Researcher: The target is a HEAT repeat domain-containing protein from Chitinophagaceae: MKTHQELFNDLKQKSFSLKIEAIKQLEAVALSEPEIIVAHYPELFELLRSDKPKLKWGVTILISMTVQLAPETVFEQLGLLAEVADGESVIARDHYVKILAYLSAFSNYKETCIPLLLDEVLKSPLNQLPSYAETAAKAIEKEDAQQLSAIITARLPEISDWPPKTKRLEKVLKTLKIK

The starting nanobody, numbered sequentially along its chain, is: QVQLQESGGGLVMTGGSLRLSCAVSGRTFNRLTIAWFRQAPGKEREFVSGMNVLVGRTYSADSVKDRFTISRDKTKNTVYLQMNSLKPEDTAVYYCAAVRGIFPSQISLPGEYDYWGQGTQVTVSS

Predicted starting complex, target first:
């Protein structure tokens, strides 16, 4: 059984398979002892600069699971998270959207995060559009509902060939009217 | 309070290049969207290019997107507009403007920006 320190030492090794296995084990640490993950944020944020997609998305998951303990630190690093999300990884983008939605609940961060979150809905891949719209709808308040409704309405024609996805978006539009 | 100061304007020949700078005062630089607008004599102020500073996403008017590039230096609290392949129709006073939060659909609207610089003249001669 590896200690927390051994897992973080594995992240420094040359072996890609050791790094990936360490990240998987650190997900369990993030659930049970999230403060340990936060204590190593500097190393984790540096790994977001890696050219290895699996490392970047694995670290993004760890940050997403622990943002509640260090919202200011995660907010200040949104640029790195956005860069990873703008790559080809759907997993990284999904978790970036979750981070934006979480931070949008804070009065100190919502002015910045809500427009970024709605931008993710606007540019969302078609497969993720219902999920991102649902996430954004839960995160925003009444004053932003019209902006999100306009984005969803404009994008409905793009998914008209997929009735289950169309129904999900229509349901979101109904919830936004009630706000 | 946010203060903006433009620099880098001047006279340049058609086909030339200039780099404009917008220095931003205060600790709120990362919380801003910063945009360049321009105004030629007798014309309305028009959007050129803008950036969400925190995440580095950029937006540009179609007329300039192949020639102008917006960038930032977070350590200097400065946004740049690199203008290449300049044409006489680019002649204008260039202003930087800033706002704390703006939706993508509104980024080209000058009325959505709370803070404005004094402007810098760019003149492109034939």
């Amino acid at each position: 059984m590896k200690t927390h320190q051994e897992l973080f030492n594995d992240l420094k090794q040359k072996s890609f398979s050791l790094k990936i296995e360490a990240i998987k084990q650190l997900e369990a640490v993030a659930l049970s002892e999230p403060e340990i993950i936060v204590a190593h944020y500097p190393e984790l944020f540096e790994l977001l600069r890696s050219d290895k997609p699996k490392l970047k998305w694995g670290v993004t998951i760890l940050i997403s699971m622990t943002v509640q303990l260090a919202p200011e630190t995660v907010f200040e690093q949104l640029g790195l998270l956005a860069e990873v999300a703008d790559g080809e990884s759907v997993i990284a983008r999904d978790h970036y959207v979750k981070i934006l939605a979480y931070l949008s609940a804070f009065s100190n961060y919502k002015e910045t995060c809500i427009p970024l979150l709605l931008d993710e809905v606007l540019k969302s891949p078609l497969n993720q559009l219902p999920s991102y719209a649902e996430t954004a709808a839960k995160a925003i308040e009444k004053e932003d509902a019209q902006q999100l409704s306009a984005i969803i309405t404009a994008r409905l024609p793009e998914i008209s060939d997929w009735p289950p996805k169309t129904k999900r978006l229509e349901k979101v539009l109904k919830t936004l009217k009630i706000k | 309070q946010v203060q903006l100061q433009e620099s880098g304007g001047g006279l340049v020949m058609t086909g030339g290049s200039l780099r404009l700078s917008c220095a931003v005062s205060g600790r709120t630089f990362n919380r801003l969207t910063i945009a360049w607008f321009r105004q030629a004599p007798g014309k309305e102020r028009e959007f050129v290019s803008g950036m969400n500073v925190l995440v580095g996403r950029t937006y540009s008017a179609d007329s300039v997107k192949d020639r102008f590039t917006i960038s930032r230096d977070k350590t200097k609290n400065t946004v740049y507009l690199q203008m290449n392949s300049l044409k006489p129709e680019d002649t204008a006073v260039y202003y930087c403007a800033a706002v704390r939060g703006i939706f993508p659909s509104q980024i080209s609207l000058p009325g959505e920006y709370d803070y404005w610089g004094q402007g810098t003249q760019v003149t492109v001669s034939s």

Modeller: All structures and effects on binding here are computed predictions, not measurements.

Researcher: Would the binder bind better or worse after L54M?

Modeller: Better, by prediction, so this becomes the reference, the design that further swaps build on. In CDR2, leucine and methionine both rest against target F75 and L78. The flexible methionine may fit this hydrophobic patch more comfortably, although binder V55 loses target L78 and binder Y59 loses its hydrogen bond to target D119.

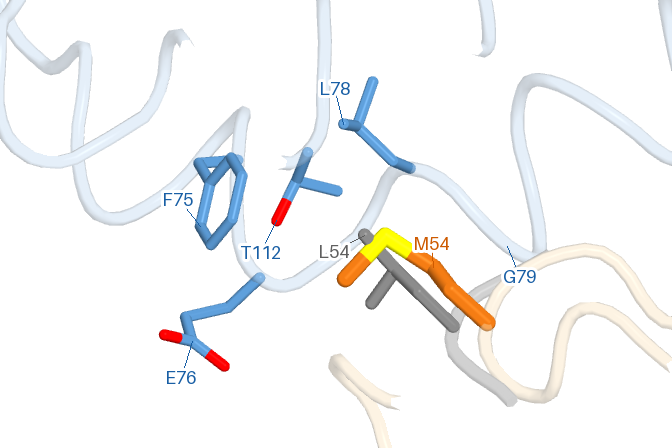
L54M beside target F75 and L78, with the old side chain gray, the new one orange and target residues blue. Dashes in these pictures mark polar contacts in a single prediction; the description keeps to bonds found in a majority of the models.

Researcher: If R31H were adopted, would it be worth keeping?

Modeller: No, predicted binding declines sharply. In CDR1, R31 lies against target F75 and hydrogen-bonds to the backbone of target N108. Histidine keeps the first contact but loses the bond, probably because it lacks arginine's reach.

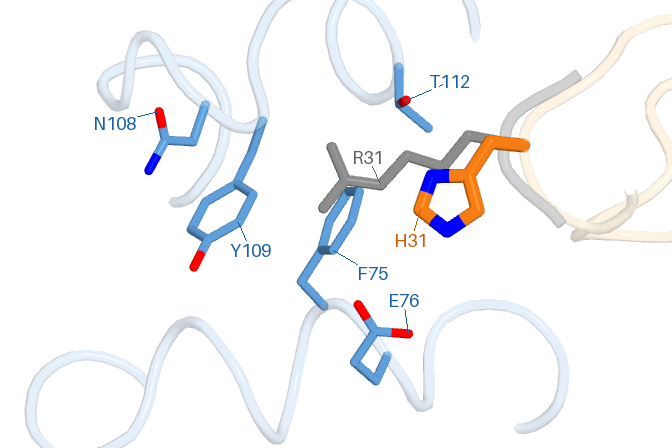
R31H near target F75 and N108.

Researcher: What's the binding verdict on Y59K/G101P/S105D?

Modeller: Unfavorable: much weaker predicted binding. In the reference, binder Y59, G101 and S105 only graze target D119, E111 and Q147, respectively. The variant cannot be placed reliably, so no contacts explain the loss. Proline might distort CDR3, or aspartate might suit this acidic surface poorly, but the trial isolates neither.

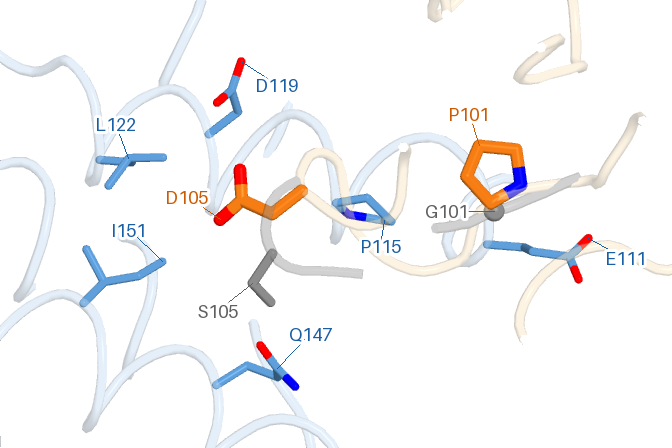
G101P and S105D laid onto the earlier design's pose, near target E111, P115 and Q147.

Researcher: Is F103Y tolerated without loss of affinity?

Modeller: Yes, and predicted affinity even improves, making this the reference. The CDR3 phenylalanine sits against target I114, P115, L118 and Q147. Tyrosine keeps the last two and adds packing and a hydrogen bond with target D144, a plausible reward for its hydroxyl. Binder Y59 also regains its bond to target D119, and binder P104 picks up target L118.

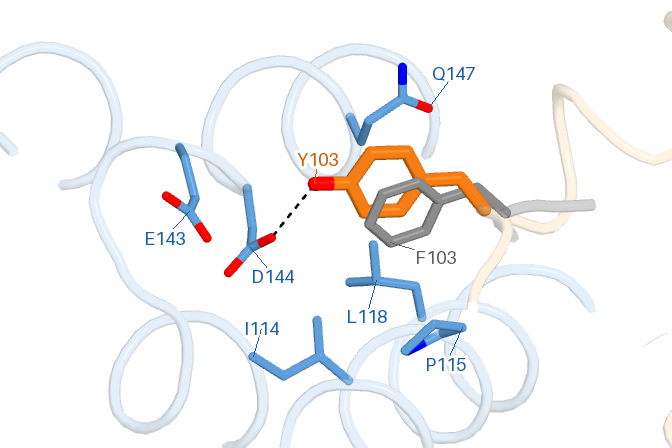
F103Y among target P115, L118, D144 and Q147.

Researcher: Should Q106H be considered a gain-of-binding variant?

Modeller: No, the computed effect is neutral, and Q106 stays. This CDR3 glutamine only brushes target Q147, whereas histidine lies against it and forms a hydrogen bond. The added contact brings no clear benefit, perhaps because it merely replaces bonds to water.

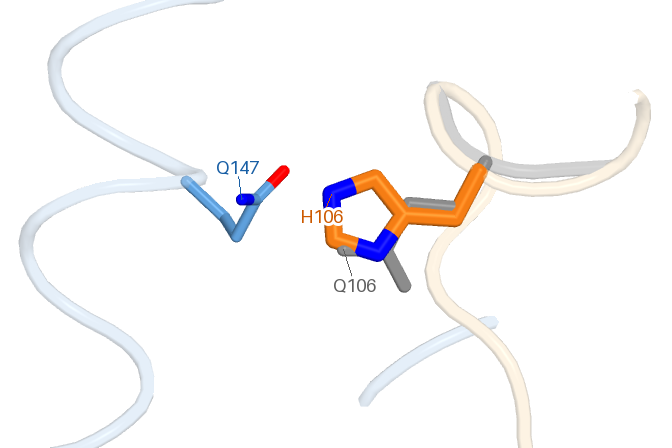
Q106H beside target Q147.

Researcher: Give me a call on N52M: keep, cut, or indifferent?

Modeller: Indifferent; modelled binding is flat, so N52 remains. The CDR2 asparagine skims target L116, and methionine makes only glancing contact with target P115 and L116, apparently burying too little to matter. Binder Y103 gains a hydrogen bond to the backbone of target E143 without shifting the outcome.

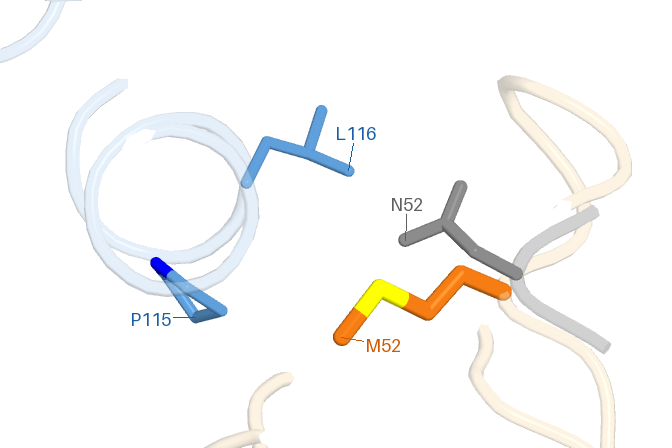
N52M near target P115 and L116.

Researcher: Would binding be better or worse after P104G?

Modeller: Far worse, the prediction says. This CDR3 proline nestles against target L118, D119 and L122, while glycine offers just a backbone hydrogen bond to D119. Binder Y103 gains contact with target P115 and I151 but loses its hold on D144, and binder S105 loses a hydrogen bond to target Q147. Proline's ring probably both supplies packing and steadies its neighbours.

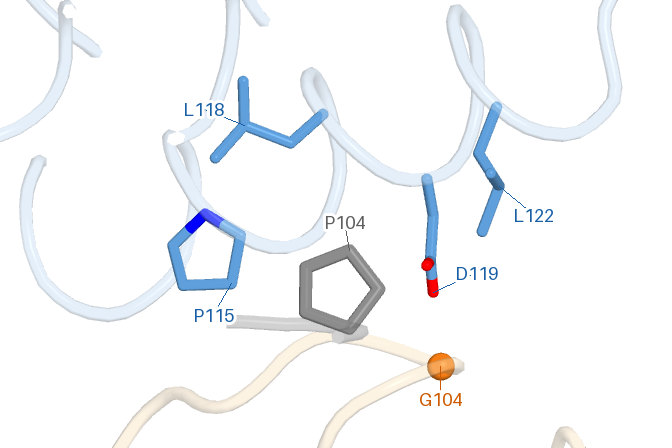
P104G facing target L118, D119 and L122.

Researcher: Would I102G/S105L/P110A be worth keeping?

Modeller: Yes, predicted binding improves, and all three CDR3 swaps enter the reference. Binder position 105 trades serine's hydrogen bond to target Q147 for leucine's contacts with target L122, A150 and I151. Binder position 102 grazes target P115 either way, and binder 110 has no consistent contact before or after. Binder P104 and Q106 also settle against target P115 and Q147, respectively. Leucine covering a hydrophobic patch is the likeliest explanation, but it is not tested alone.

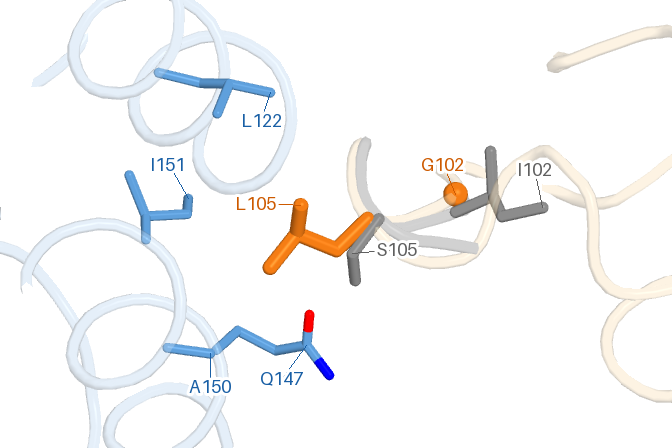
S105L and I102G, with target L122, Q147, A150 and I151.

Researcher: What's the verdict on P104Y?

Modeller: Unfavorable: weaker binding is expected. Proline touches target P115, L118 and D119, while the larger tyrosine keeps only D119. Binder Y103 gains target P115 but loses packing with D144, and binder L105 loses target A150. Together with the glycine trial, this suggests that the site prefers proline's compact, constrained shape.

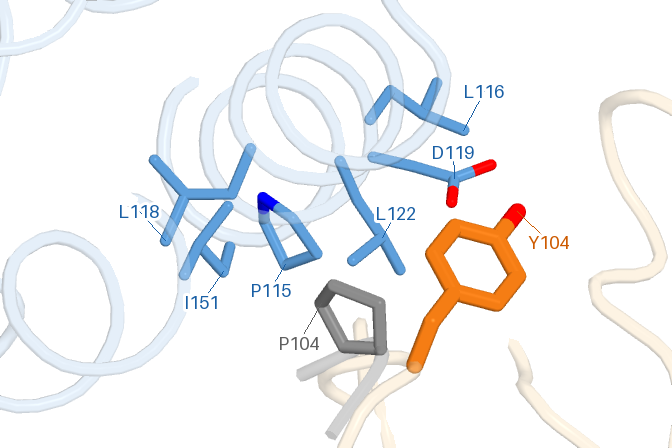
P104Y near target P115, L118 and D119.

Researcher: Is N52V/Y59S/G102Y tolerated without loss of affinity?

Modeller: No, much of the predicted affinity is lost. Binder V52 skims target L116 as asparagine does, and the short S59 loses tyrosine's hydrogen bond to target D119. Binder Y102 now presses on target P115, as does binder Y103, which loses packing with target D144. The missing bond or a crowded CDR3 could be responsible; the trial cannot separate them.

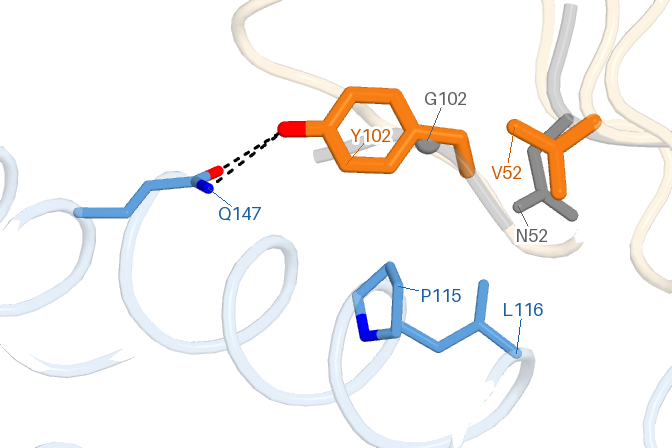
G102Y and N52V near target P115, L116 and Q147.

Researcher: Does R31H/Y103L/P104I count as a gain-of-binding variant?

Modeller: No, it loses heavily in modelled binding. Histidine again lacks the bond to target N108. Leucine gives up tyrosine's contacts with target L118, D144 and Q147 and only brushes P115, while isoleucine keeps target P115 and D119 but drops L118. Binder L105 also leaves target L122 and A150. New hydrogen bonds from the CDR3 backbone to target E111 and Q147 evidently do not compensate. R31H is harmful alone, so the other swaps' share is uncertain.

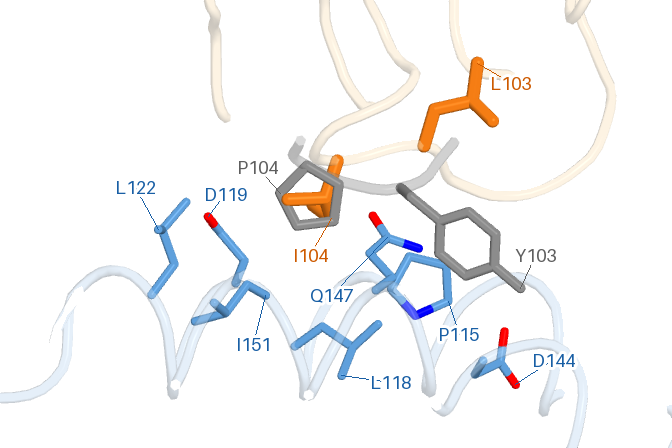
P104I and Y103L among target P115, L118, D119 and D144.

Researcher: Keep, cut, or indifferent on Y59M/Y103F/L105N?

Modeller: Cut; computed binding worsens greatly. The swaps remove the hydroxyls that can bond to target D119 and D144, along with the leucine covering target L122, A150 and I151. The binder adopts a different pose, with its F103 backbone bonded to target Q77, its N105 against target P42, and its M59 without a stable partner. That move probably reflects a weakened original interface.

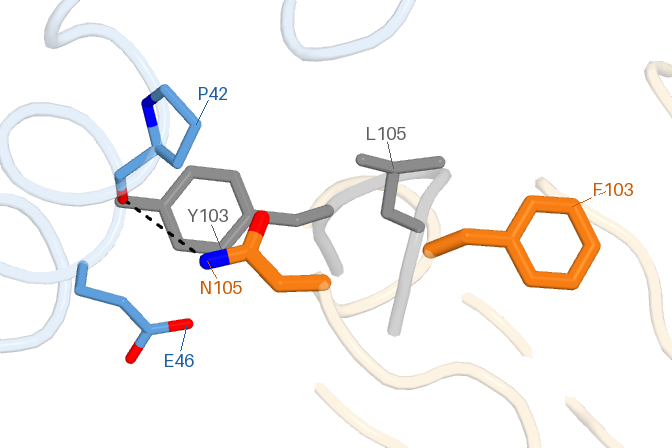
Y103F and L105N near target P42 and E46, with the old binder laid onto the new pose.

Researcher: Would the binder do better or worse with R31Y?

Modeller: Much worse, in the prediction. Arginine engages target F75 and the N108 backbone, but the tyrosine variant has no dependable placement to compare. As with histidine, a ring seems a poor substitute for a long, flexible hydrogen-bond donor.

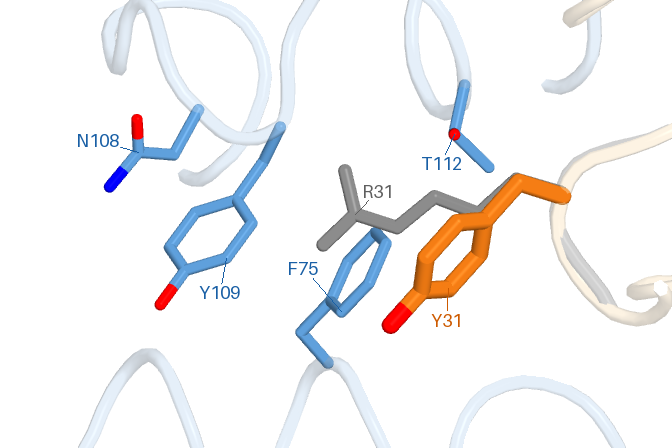
R31Y laid onto the earlier design's pose, beside target F75 and N108.

Researcher: If G101L were adopted, would it earn its place?

Modeller: No, binding is expected to decline. Glycine scarcely meets target E111 and P115, while leucine lies against both. Binder N52 also gains packing with target L116, and binder V55 with target L78 and G79. These added contacts don't explain the decline; glycine may allow a loop shape that leucine strains.

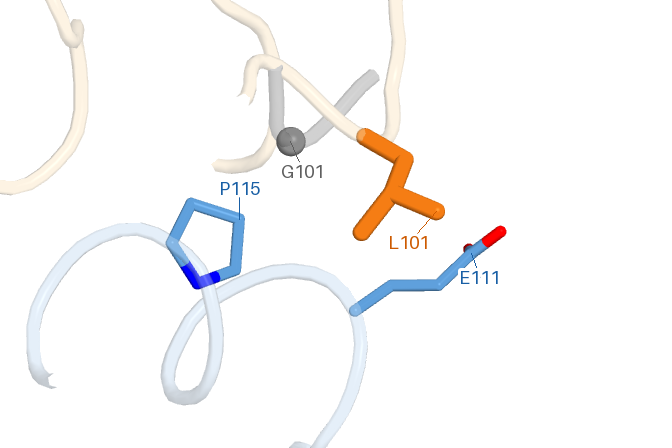
G101L beside target E111 and P115.

Researcher: What's the binding verdict on G101D/G102D/L105P?

Modeller: Unfavorable: far weaker predicted binding, with no trustworthy pose. In the reference, the glycines lie close to target P115, and binder G101 also borders target E111. Aspartates there might be repelled by that glutamate, while proline would sacrifice leucine's reach toward target L122, A150 and I151. Neither inference is tested separately.

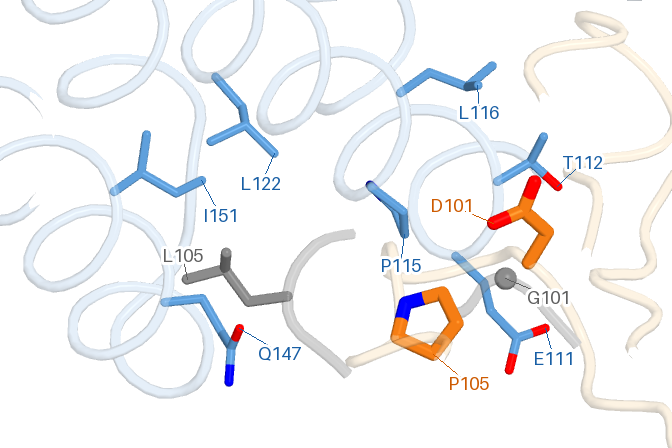
L105P and G101D laid onto the earlier design's pose, near target E111, P115, L122 and I151.

Researcher: Which design is best overall?

Modeller: The one carrying L54M/I102G/F103Y/S105L/P110A, with a confidently modelled interface and far better predicted binding than the start: QVQLQESGGGLVMTGGSLRLSCAVSGRTFNRLTIAWFRQAPGKEREFVSGMNVMVGRTYSADSVKDRFTISRDKTKNTVYLQMNSLKPEDTAVYYCAAVRGGYPLQISLAGEYDYWGQGTQVTVSS

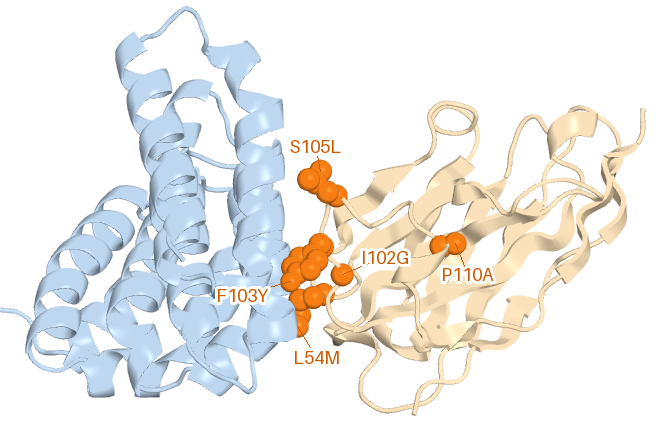
The final complex, with the target pale blue, the binder pale orange and side chains that differ from the start as orange spheres.

Researcher: What does this target want from a binder?

Modeller: The predictions favor a CDR3 that fits closely against the target's helices. That means tyrosine at binder 103 to meet target L118 and bond to D144, proline at binder 104 against target P115, L118 and D119, and probably a hydrophobic side chain such as leucine at binder 105 over target L122, A150 and I151.

In the other loops, they favor arginine at binder 31 to reach the target's N108 backbone, and methionine at binder 54 on target F75 and L78. Binder Y59 bonds to target D119 and looks worth retaining, though it is never swapped alone. Binder R57 forms salt bridges with target D86, D119 and E120, binder R100 pairs with target E111, and binder V55 covers target A82 and L116, but no trial tests these three.

The predictions disfavor rings at binder 31, replacing its P104, bulk at its G101 and, less certainly, acidic swaps in CDR3. Extra contact alone, as with histidine at binder 106, need not improve predicted binding.